User: The target is a DUF2249 domain-containing protein from Burkholderiales.

Target sequence: MKPLACETTLALCGLEPPEPMERVLAALRTLAHDAYLRMVIDREPVPLFALLSRGGFEYEVRGPASGRYEIDIWRHG

Starting nanobody, numbered sequentially along the chain: QVQLVESGGGLVQAGGSLRLSCAASGRTSSIYAVGWFRQAPGKEREIVGAIRWRARGRYYADSVRGRVTISRDYAQNTVYLQMNSLKPEDTAVYYCAALVEDTGSLLRFRGGSTYWGQGTQVTVSS

Predicted starting complex, target first:
């Protein structure tokens, strides 16, 4: 279900809105169906989750570890 | 308005696996997320992970990273917690919880918007 390969990792800690959202959405537009995107951020990005669900993405959130969350995002299907 | 019943607990040797079930009944259409929590003797209750009820989002606490998988069966209104590579420190009472308020979060289960099961004991022997 979750792809094995990570296409890229976005380092988003310390960035102010709307930059984390913009970077994630841009990367998702070109995300290959056989890879996942990883984002690393210093808080739970609640507004993003609704967009992911509507856009047909699955995601897994891990953490916090040292104040950081890892979120893996991939296309459903 | 939502009732939860956990099952699948028991005694297992270290390194083993166990699958817990959380069966929901009542107004299940109001559920936004289901979480699994655990409480070991003398410790505070901690979240293990959570899953969105009608979306494809999951959360796993760092303490169980790589060892658990949460899934759901909509036809049976049931959420599962598959635990692998069990350790003695996983010994705890495991509770499922249903959040009936859309907070957007997978991590925060508010007391007034959360229904809890009775718990199921998991004991991991060395």
């Amino acid at each position: 279900m979750k792809p094995l390969a990570c296409e890229t990792t976005l380092a988003l800690c310390g960035l102010e809105p709307p930059e984390p959202m913009e970077r994630v959405l841009a990367a998702l537009r070109t995300l290959a169906h056989d890879a996942y995107l990883r984002m690393v951020i210093d808080r739970e990005p609640v507004p993003l989750f609704a967009l992911l669900s509507r856009g047909g993405f699955e995601y897994e959130v891990r953490g916090p570890a040292s104040g950081r969350y890892e979120i893996d995002i991939w296309r459903h299907g | 308005q939502v009732q939860l019943v956990e099952s699948g607990g028991g005694l297992v040797q270290a390194g083993g696996s166990l699958r817990l079930s959380c069966a929901a009944s009542g107004r299940t259409s109001s559920i936004y997320a289901v979480g699994w929590f655990r409480q070991a003797p003398g410790k505070e209750r901690e979240i293990v992970g959570a899953i969105r009820w009608r979306a494809r989002g999951r959360y796993y606490a760092d303490s169980v990273r790589g060892r658990v998988t949460i899934s759901r069966d909509y036809a049976q209104n049931t959420v599962y917690l598959q635990m692998n590579s069990l350790k003695p420190e996983d010994t705890a009472v495991y509770y499922c919880a249903a959040l009936v308020e859309d907070t957007g979060s997978l991590l925060r289960f508010r007391g007034g918007s959360t229904y809890w099961g009775q718990g199921t004991q998991v004991t991991v022997s060395s």

Advisor: All structures and binding effects discussed here come from computation, not measurement.

User: Will R56T+Y59Q let the binder engage the target more strongly?

Advisor: No, less strongly, according to the prediction. Both changes are in CDR2. Binder R56 lies against target E58 and H76, hydrogen-bonds to H76 and pairs its backbone with target Y59. Threonine bonds to target S53 and F57 instead, giving up H76 and that pairing. Binder Q59 keeps tyrosine's contact with target V61 and its bond to the G63 backbone, but stops packing against G63. CDR3 also loses contacts with target E44 and Y69. Either change could be responsible, and the starting design remains the baseline.

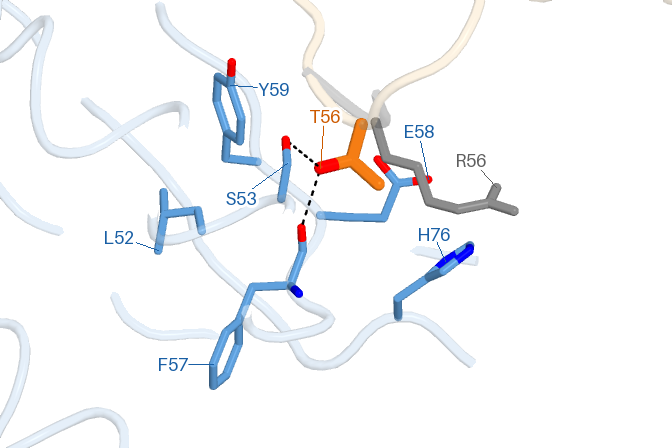
R56T near target S53, F57, E58, Y59 and H76, with the old side chain gray, the new one orange and target residues blue. Throughout, dashed lines are the polar contacts of just the one model drawn; the description keeps to bonds found in a majority of the models.

User: Would T103N+L106V strengthen how the binder grips the target?

Advisor: No, the predicted grip is far weaker, so neither change stays. In the baseline's CDR3, T103 only grazes target V46, while the L106 backbone hydrogen-bonds to target E44. The variant cannot be placed reliably on the target, leaving no new contacts to explain the loss.

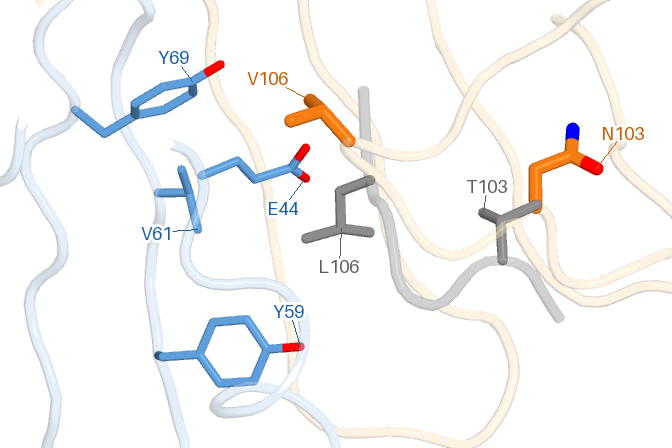
T103N+L106V with target E44, Y59, V61 and Y69.

User: For binding to the target, is L107I+T114V an upgrade or a downgrade?

Advisor: A predicted upgrade, and it becomes the baseline. In CDR3, I107 rests against target E44 and Y69 as leucine does, and position 114 has no lasting contact before or after. Binder R52 loses its hydrogen bond to target Y59, while binder R65 is no longer close to the like-charged target R38. Less repulsion might help, but the contacts offer no clear explanation.

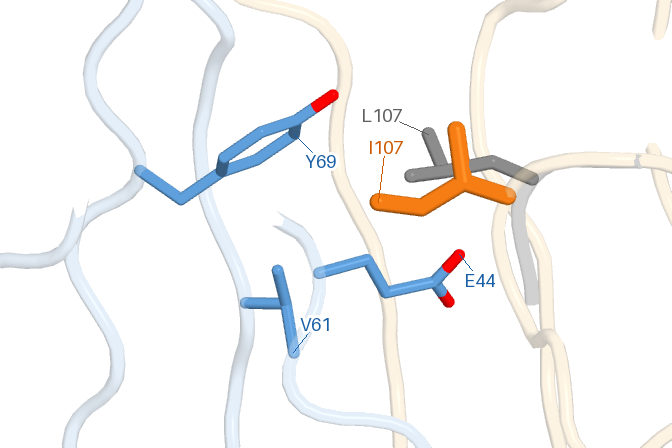
L107I with target E44, V61 and Y69.

User: True or false: G57S makes the nanobody a weaker binder.

Advisor: True, it is predicted to be much weaker, so glycine stays. G57 in CDR2 just brushes target Y59. Serine packs against that residue and bonds to its backbone, and binder R52 gains a bond to target S53. However, binder R56 loses its backbone pairing with target Y59 and its hold on H76. Glycine permits backbone shapes that other residues resist, and may be what lets its neighbor settle into place.

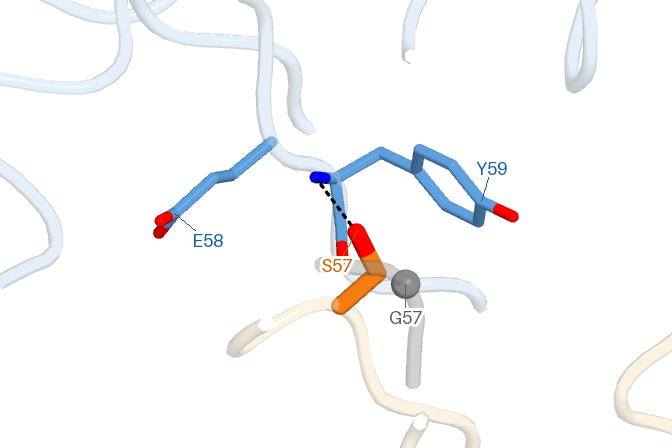
G57S beside target E58 and Y59.

User: Is G57K+S105G better, worse or the same as the baseline for binding?

Advisor: Far worse in the prediction, and the baseline stands. Lysine puts a long side chain where the CDR2 glycine has none, while S105G removes the CDR3 hydroxyl that bonds to target E44. Both are plausible costs, but there is no dependable structure of the variant to separate them.

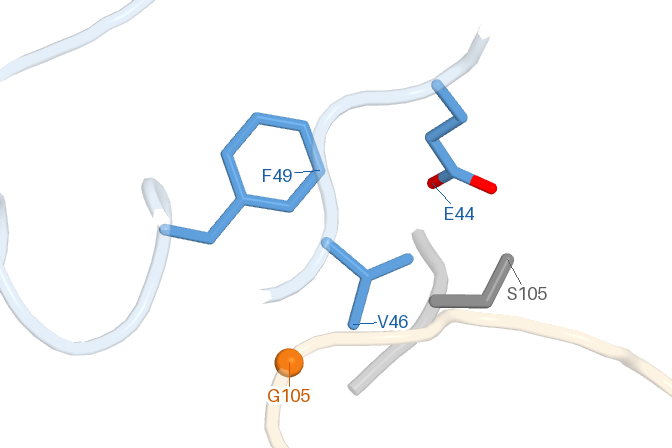
S105G with target E44, V46 and F49, the variant overlaid on the baseline's pose.

User: Judge G104V: does binding to the target drop?

Advisor: Yes, predicted binding drops sharply, and the change is discarded. G104 in CDR3 makes only glancing contact with target V46 and F49. Valine might seem suited to those hydrophobic neighbors, yet the variant finds no convincing placement. The loop may lack room here, or need glycine's flexibility.

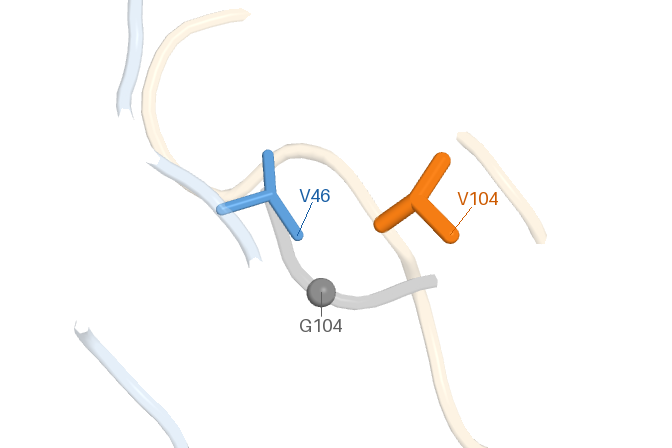
G104V beside target V46.

User: Will S105D let the binder engage the target more strongly?

Advisor: No, it is expected to bind far less strongly, so serine stays. Binder S105 hydrogen-bonds to target E44. Aspartate replaces that donor with a negative charge, which E44 would probably repel. This is an inference, since the variant's position on the target is uncertain.

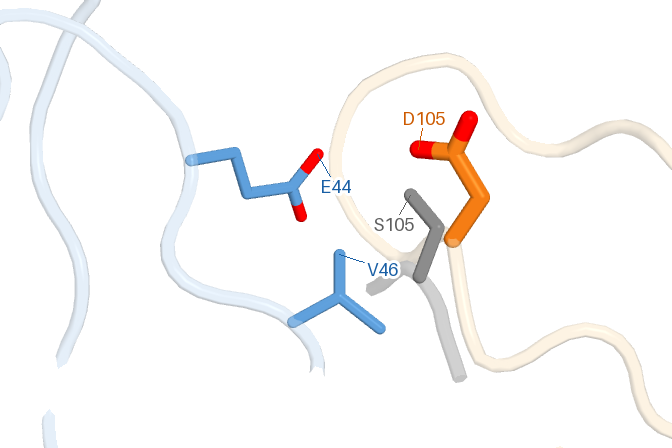
S105D with target E44 and V46.

User: Would L106F strengthen the binder's grip?

Advisor: Yes, it strengthens predicted binding and joins the baseline. Binder L106 contributes a backbone hydrogen bond to target E44. Phenylalanine gives up that bond but packs against target F49 and Y59, suggesting that its larger, flat ring suits this aromatic patch. Binder I107 also gains contact with target F49 and V61, and binder R52 regains its bond to target Y59.

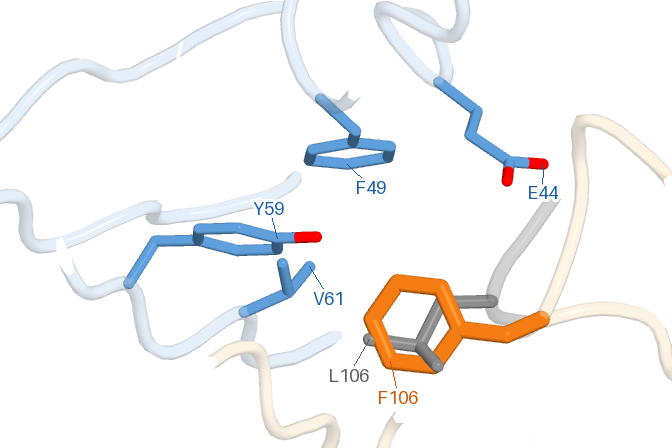
L106F with target E44, F49, Y59 and V61.

User: Is R52K+I107L an upgrade or a downgrade for binding?

Advisor: An upgrade, as computed, and both changes carry forward. In CDR2, K52 only skims target Y59, where arginine makes a hydrogen bond. The restored L107 keeps target E44 and Y69 but releases F49 and V61. Meanwhile, binder F106 adds packing against target V61 and a backbone bond to E44. Binder D62 loses contact with target G63, and binder R108 loses a salt bridge to target E44. A better-seated F106 may outweigh these losses, though this step cannot credit either change alone.

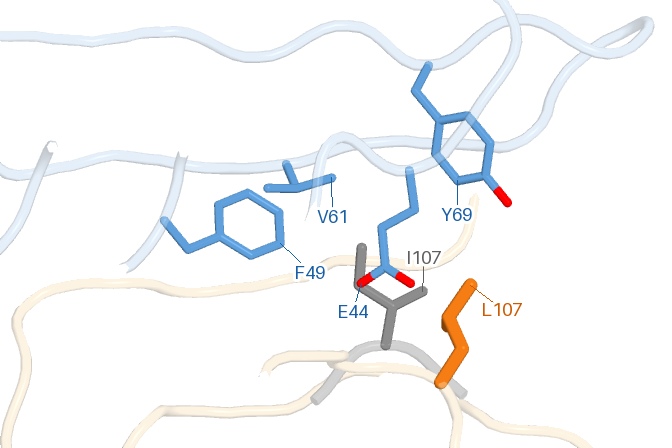
I107L with target E44, F49, V61 and Y69.

User: True or false: L107I+R108L weakens binding.

Advisor: True, modelled binding becomes far weaker, and the baseline holds. I107 again reaches target F49 and V61, and binder K52 bonds to target Y59. But binder F106 loses its E44 bond and V61 contact, and binder D62 leaves target A65. R108 has no stable target contact in this baseline, and L108 hardly reaches E44. Isoleucine may compete with F106 for space, or losing a positive charge near E44 may hurt.

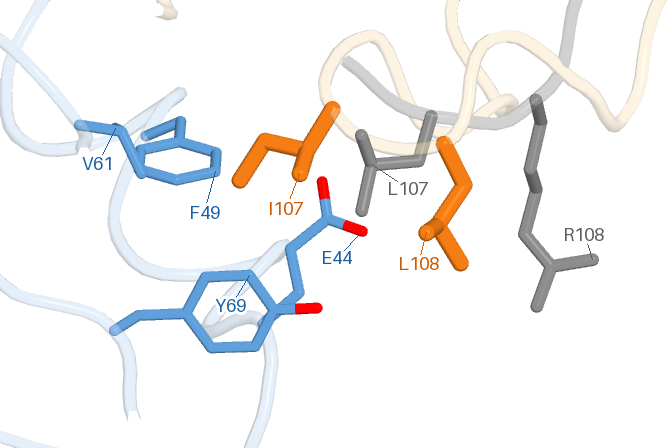
L107I+R108L with target E44, F49, V61 and Y69.

User: Does D102N+F106L bind better than, worse than or the same as the baseline?

Advisor: Much worse, by prediction, so it is set aside. D102 in CDR3 has no persistent target contact, whereas F106L removes the ring lying against target F49, Y59 and V61. No reliable complex emerges. Losing the ring probably matters, given the earlier L106F step, but D102N may contribute too.

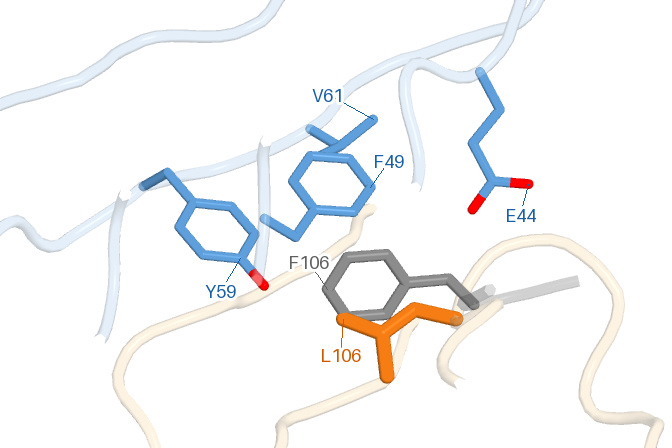
F106L with target E44, F49, Y59 and V61.

User: Judge G57S+S105T: does binding drop?

Advisor: Yes, computed binding falls steeply, and neither change is kept. Binder T105 preserves serine's hydrogen bond to target E44. S57 again bonds to and packs against target Y59, while binder R56 again loses its backbone pairing there and its contacts with target H76. This echoes G57S alone, making it the likelier cause.

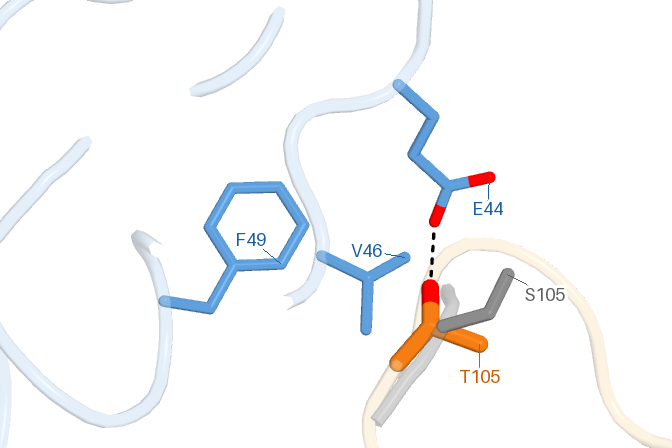
S105T with target E44, V46 and F49.

User: Will G104L+S105Y let the binder engage the target more strongly?

Advisor: No, far less strongly in the prediction, leaving the baseline unchanged. Two small CDR3 residues, one near target V46 and F49 and the other bonded to target E44, become bulky. Crowding would fit the G104V result, but the variant has no trustworthy structure to confirm it.

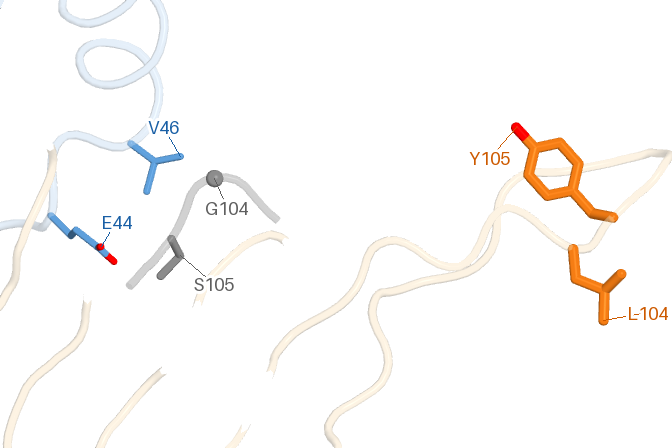
G104L+S105Y with target E44 and V46, the variant overlaid on the baseline's pose.

User: Would Y59W+F106L strengthen the grip on the target?

Advisor: No, it greatly weakens the modelled grip and is dropped. Binder Y59 fits against target V61 and G63 and bonds to the G63 backbone. Tryptophan is larger and lacks the hydroxyl, while F106L again removes the ring from the aromatic patch. Both loops may suffer, though the new contacts cannot be determined.

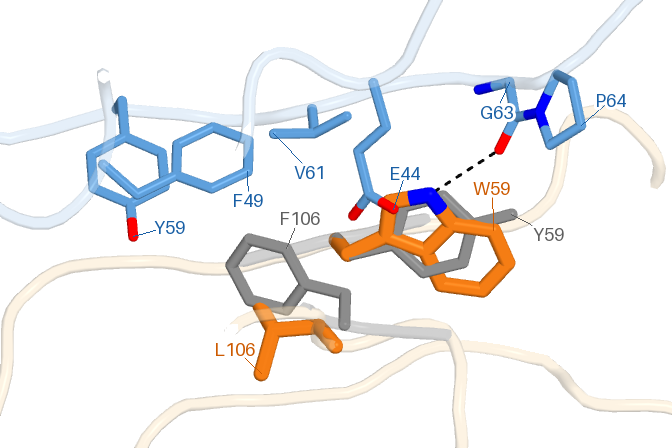
Y59W+F106L with target E44, F49, Y59, V61, G63 and P64.

User: For binding, is Y59S+F106R an upgrade or a downgrade?

Advisor: A large predicted downgrade, so the baseline stays. Serine is probably too short to reproduce tyrosine's contacts with target V61 and G63, and arginine brings a charge to the largely hydrophobic patch that F106 covers. These readings rest on the baseline's contacts, as the variant's binding arrangement is unresolved.

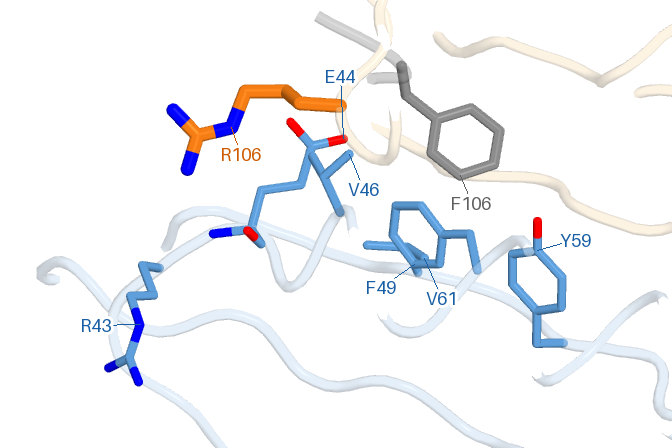
F106R with target R43, E44, V46, F49, Y59 and V61, the variant overlaid on the baseline's pose.

User: True or false: Y59Q+L107I makes the nanobody a weaker binder.

Advisor: True, it is computed to be far weaker and is not adopted. Glutamine removes the ring next to target V61 and G63, and isoleucine reshapes the side chain against target E44 and Y69. Without a credible placement, the cause is unclear. L107I appears in a favorable pair beside L106 and in unfavorable pairs beside F106, so its effect may depend on that neighbor.

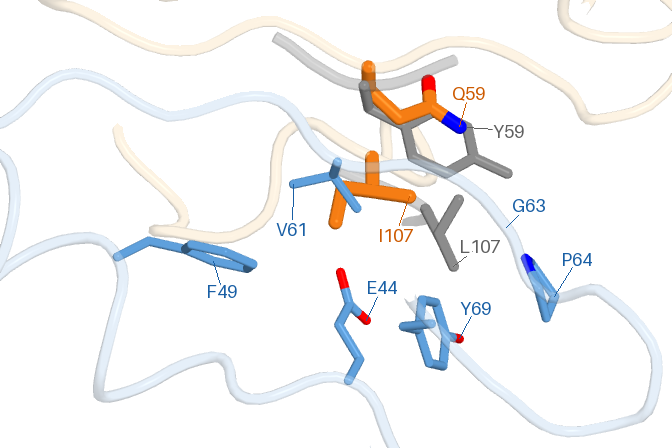
Y59Q+L107I with target E44, F49, V61, G63, P64 and Y69.

User: Which design is best overall?

Advisor: The one carrying R52K+L106F+T114V, with position 107 back at leucine. It is predicted to bind far better than the start, with a confidently modelled interface.

Final sequence: QVQLVESGGGLVQAGGSLRLSCAASGRTSSIYAVGWFRQAPGKEREIVGAIKWRARGRYYADSVRGRVTISRDYAQNTVYLQMNSLKPEDTAVYYCAALVEDTGSFLRFRGGSVYWGQGTQVTVSS

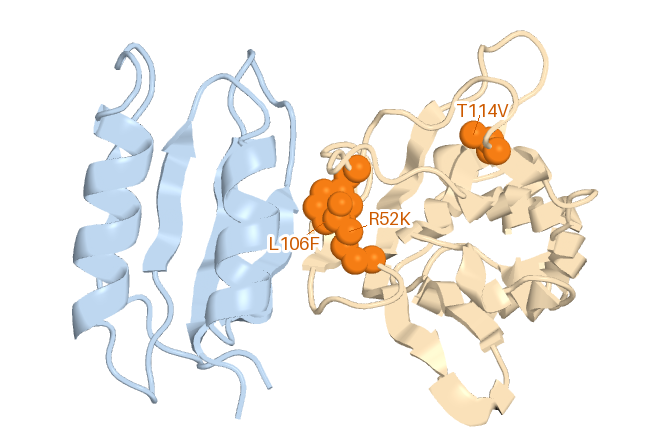
The whole final complex, with the target pale blue, the binder pale orange and side chains that differ from the start as orange spheres.

User: What does this target want from a binder?

Advisor: The predictions favor two areas of contact. In the first, binder R56, R58 and Y60 form backbone hydrogen bonds along target Y59, V61 and G63. This stretch appears to prefer arginine at 56 against target E58 and H76, glycine at 57, and tyrosine at 59 against target V61 and G63. Only the glycine is supported by a single change. In the framework, binder Y60 meets target E60, D62 meets target A65, and R65 forms a salt bridge with target E70, though no alternatives are tested.

In the second, CDR3 covers the surface around target E44 and F49. The clearest predicted gain is phenylalanine at 106, against target F49, Y59 and V61. Around it, the predictions favor glycine at 104, a small hydrogen-bond donor at 105 for target E44 and, less certainly, leucine at 107. They argue against adding side chains at 57 or 104, placing a negative charge at 105, removing the ring at 106, or gaining side-chain contacts at the expense of backbone pairing.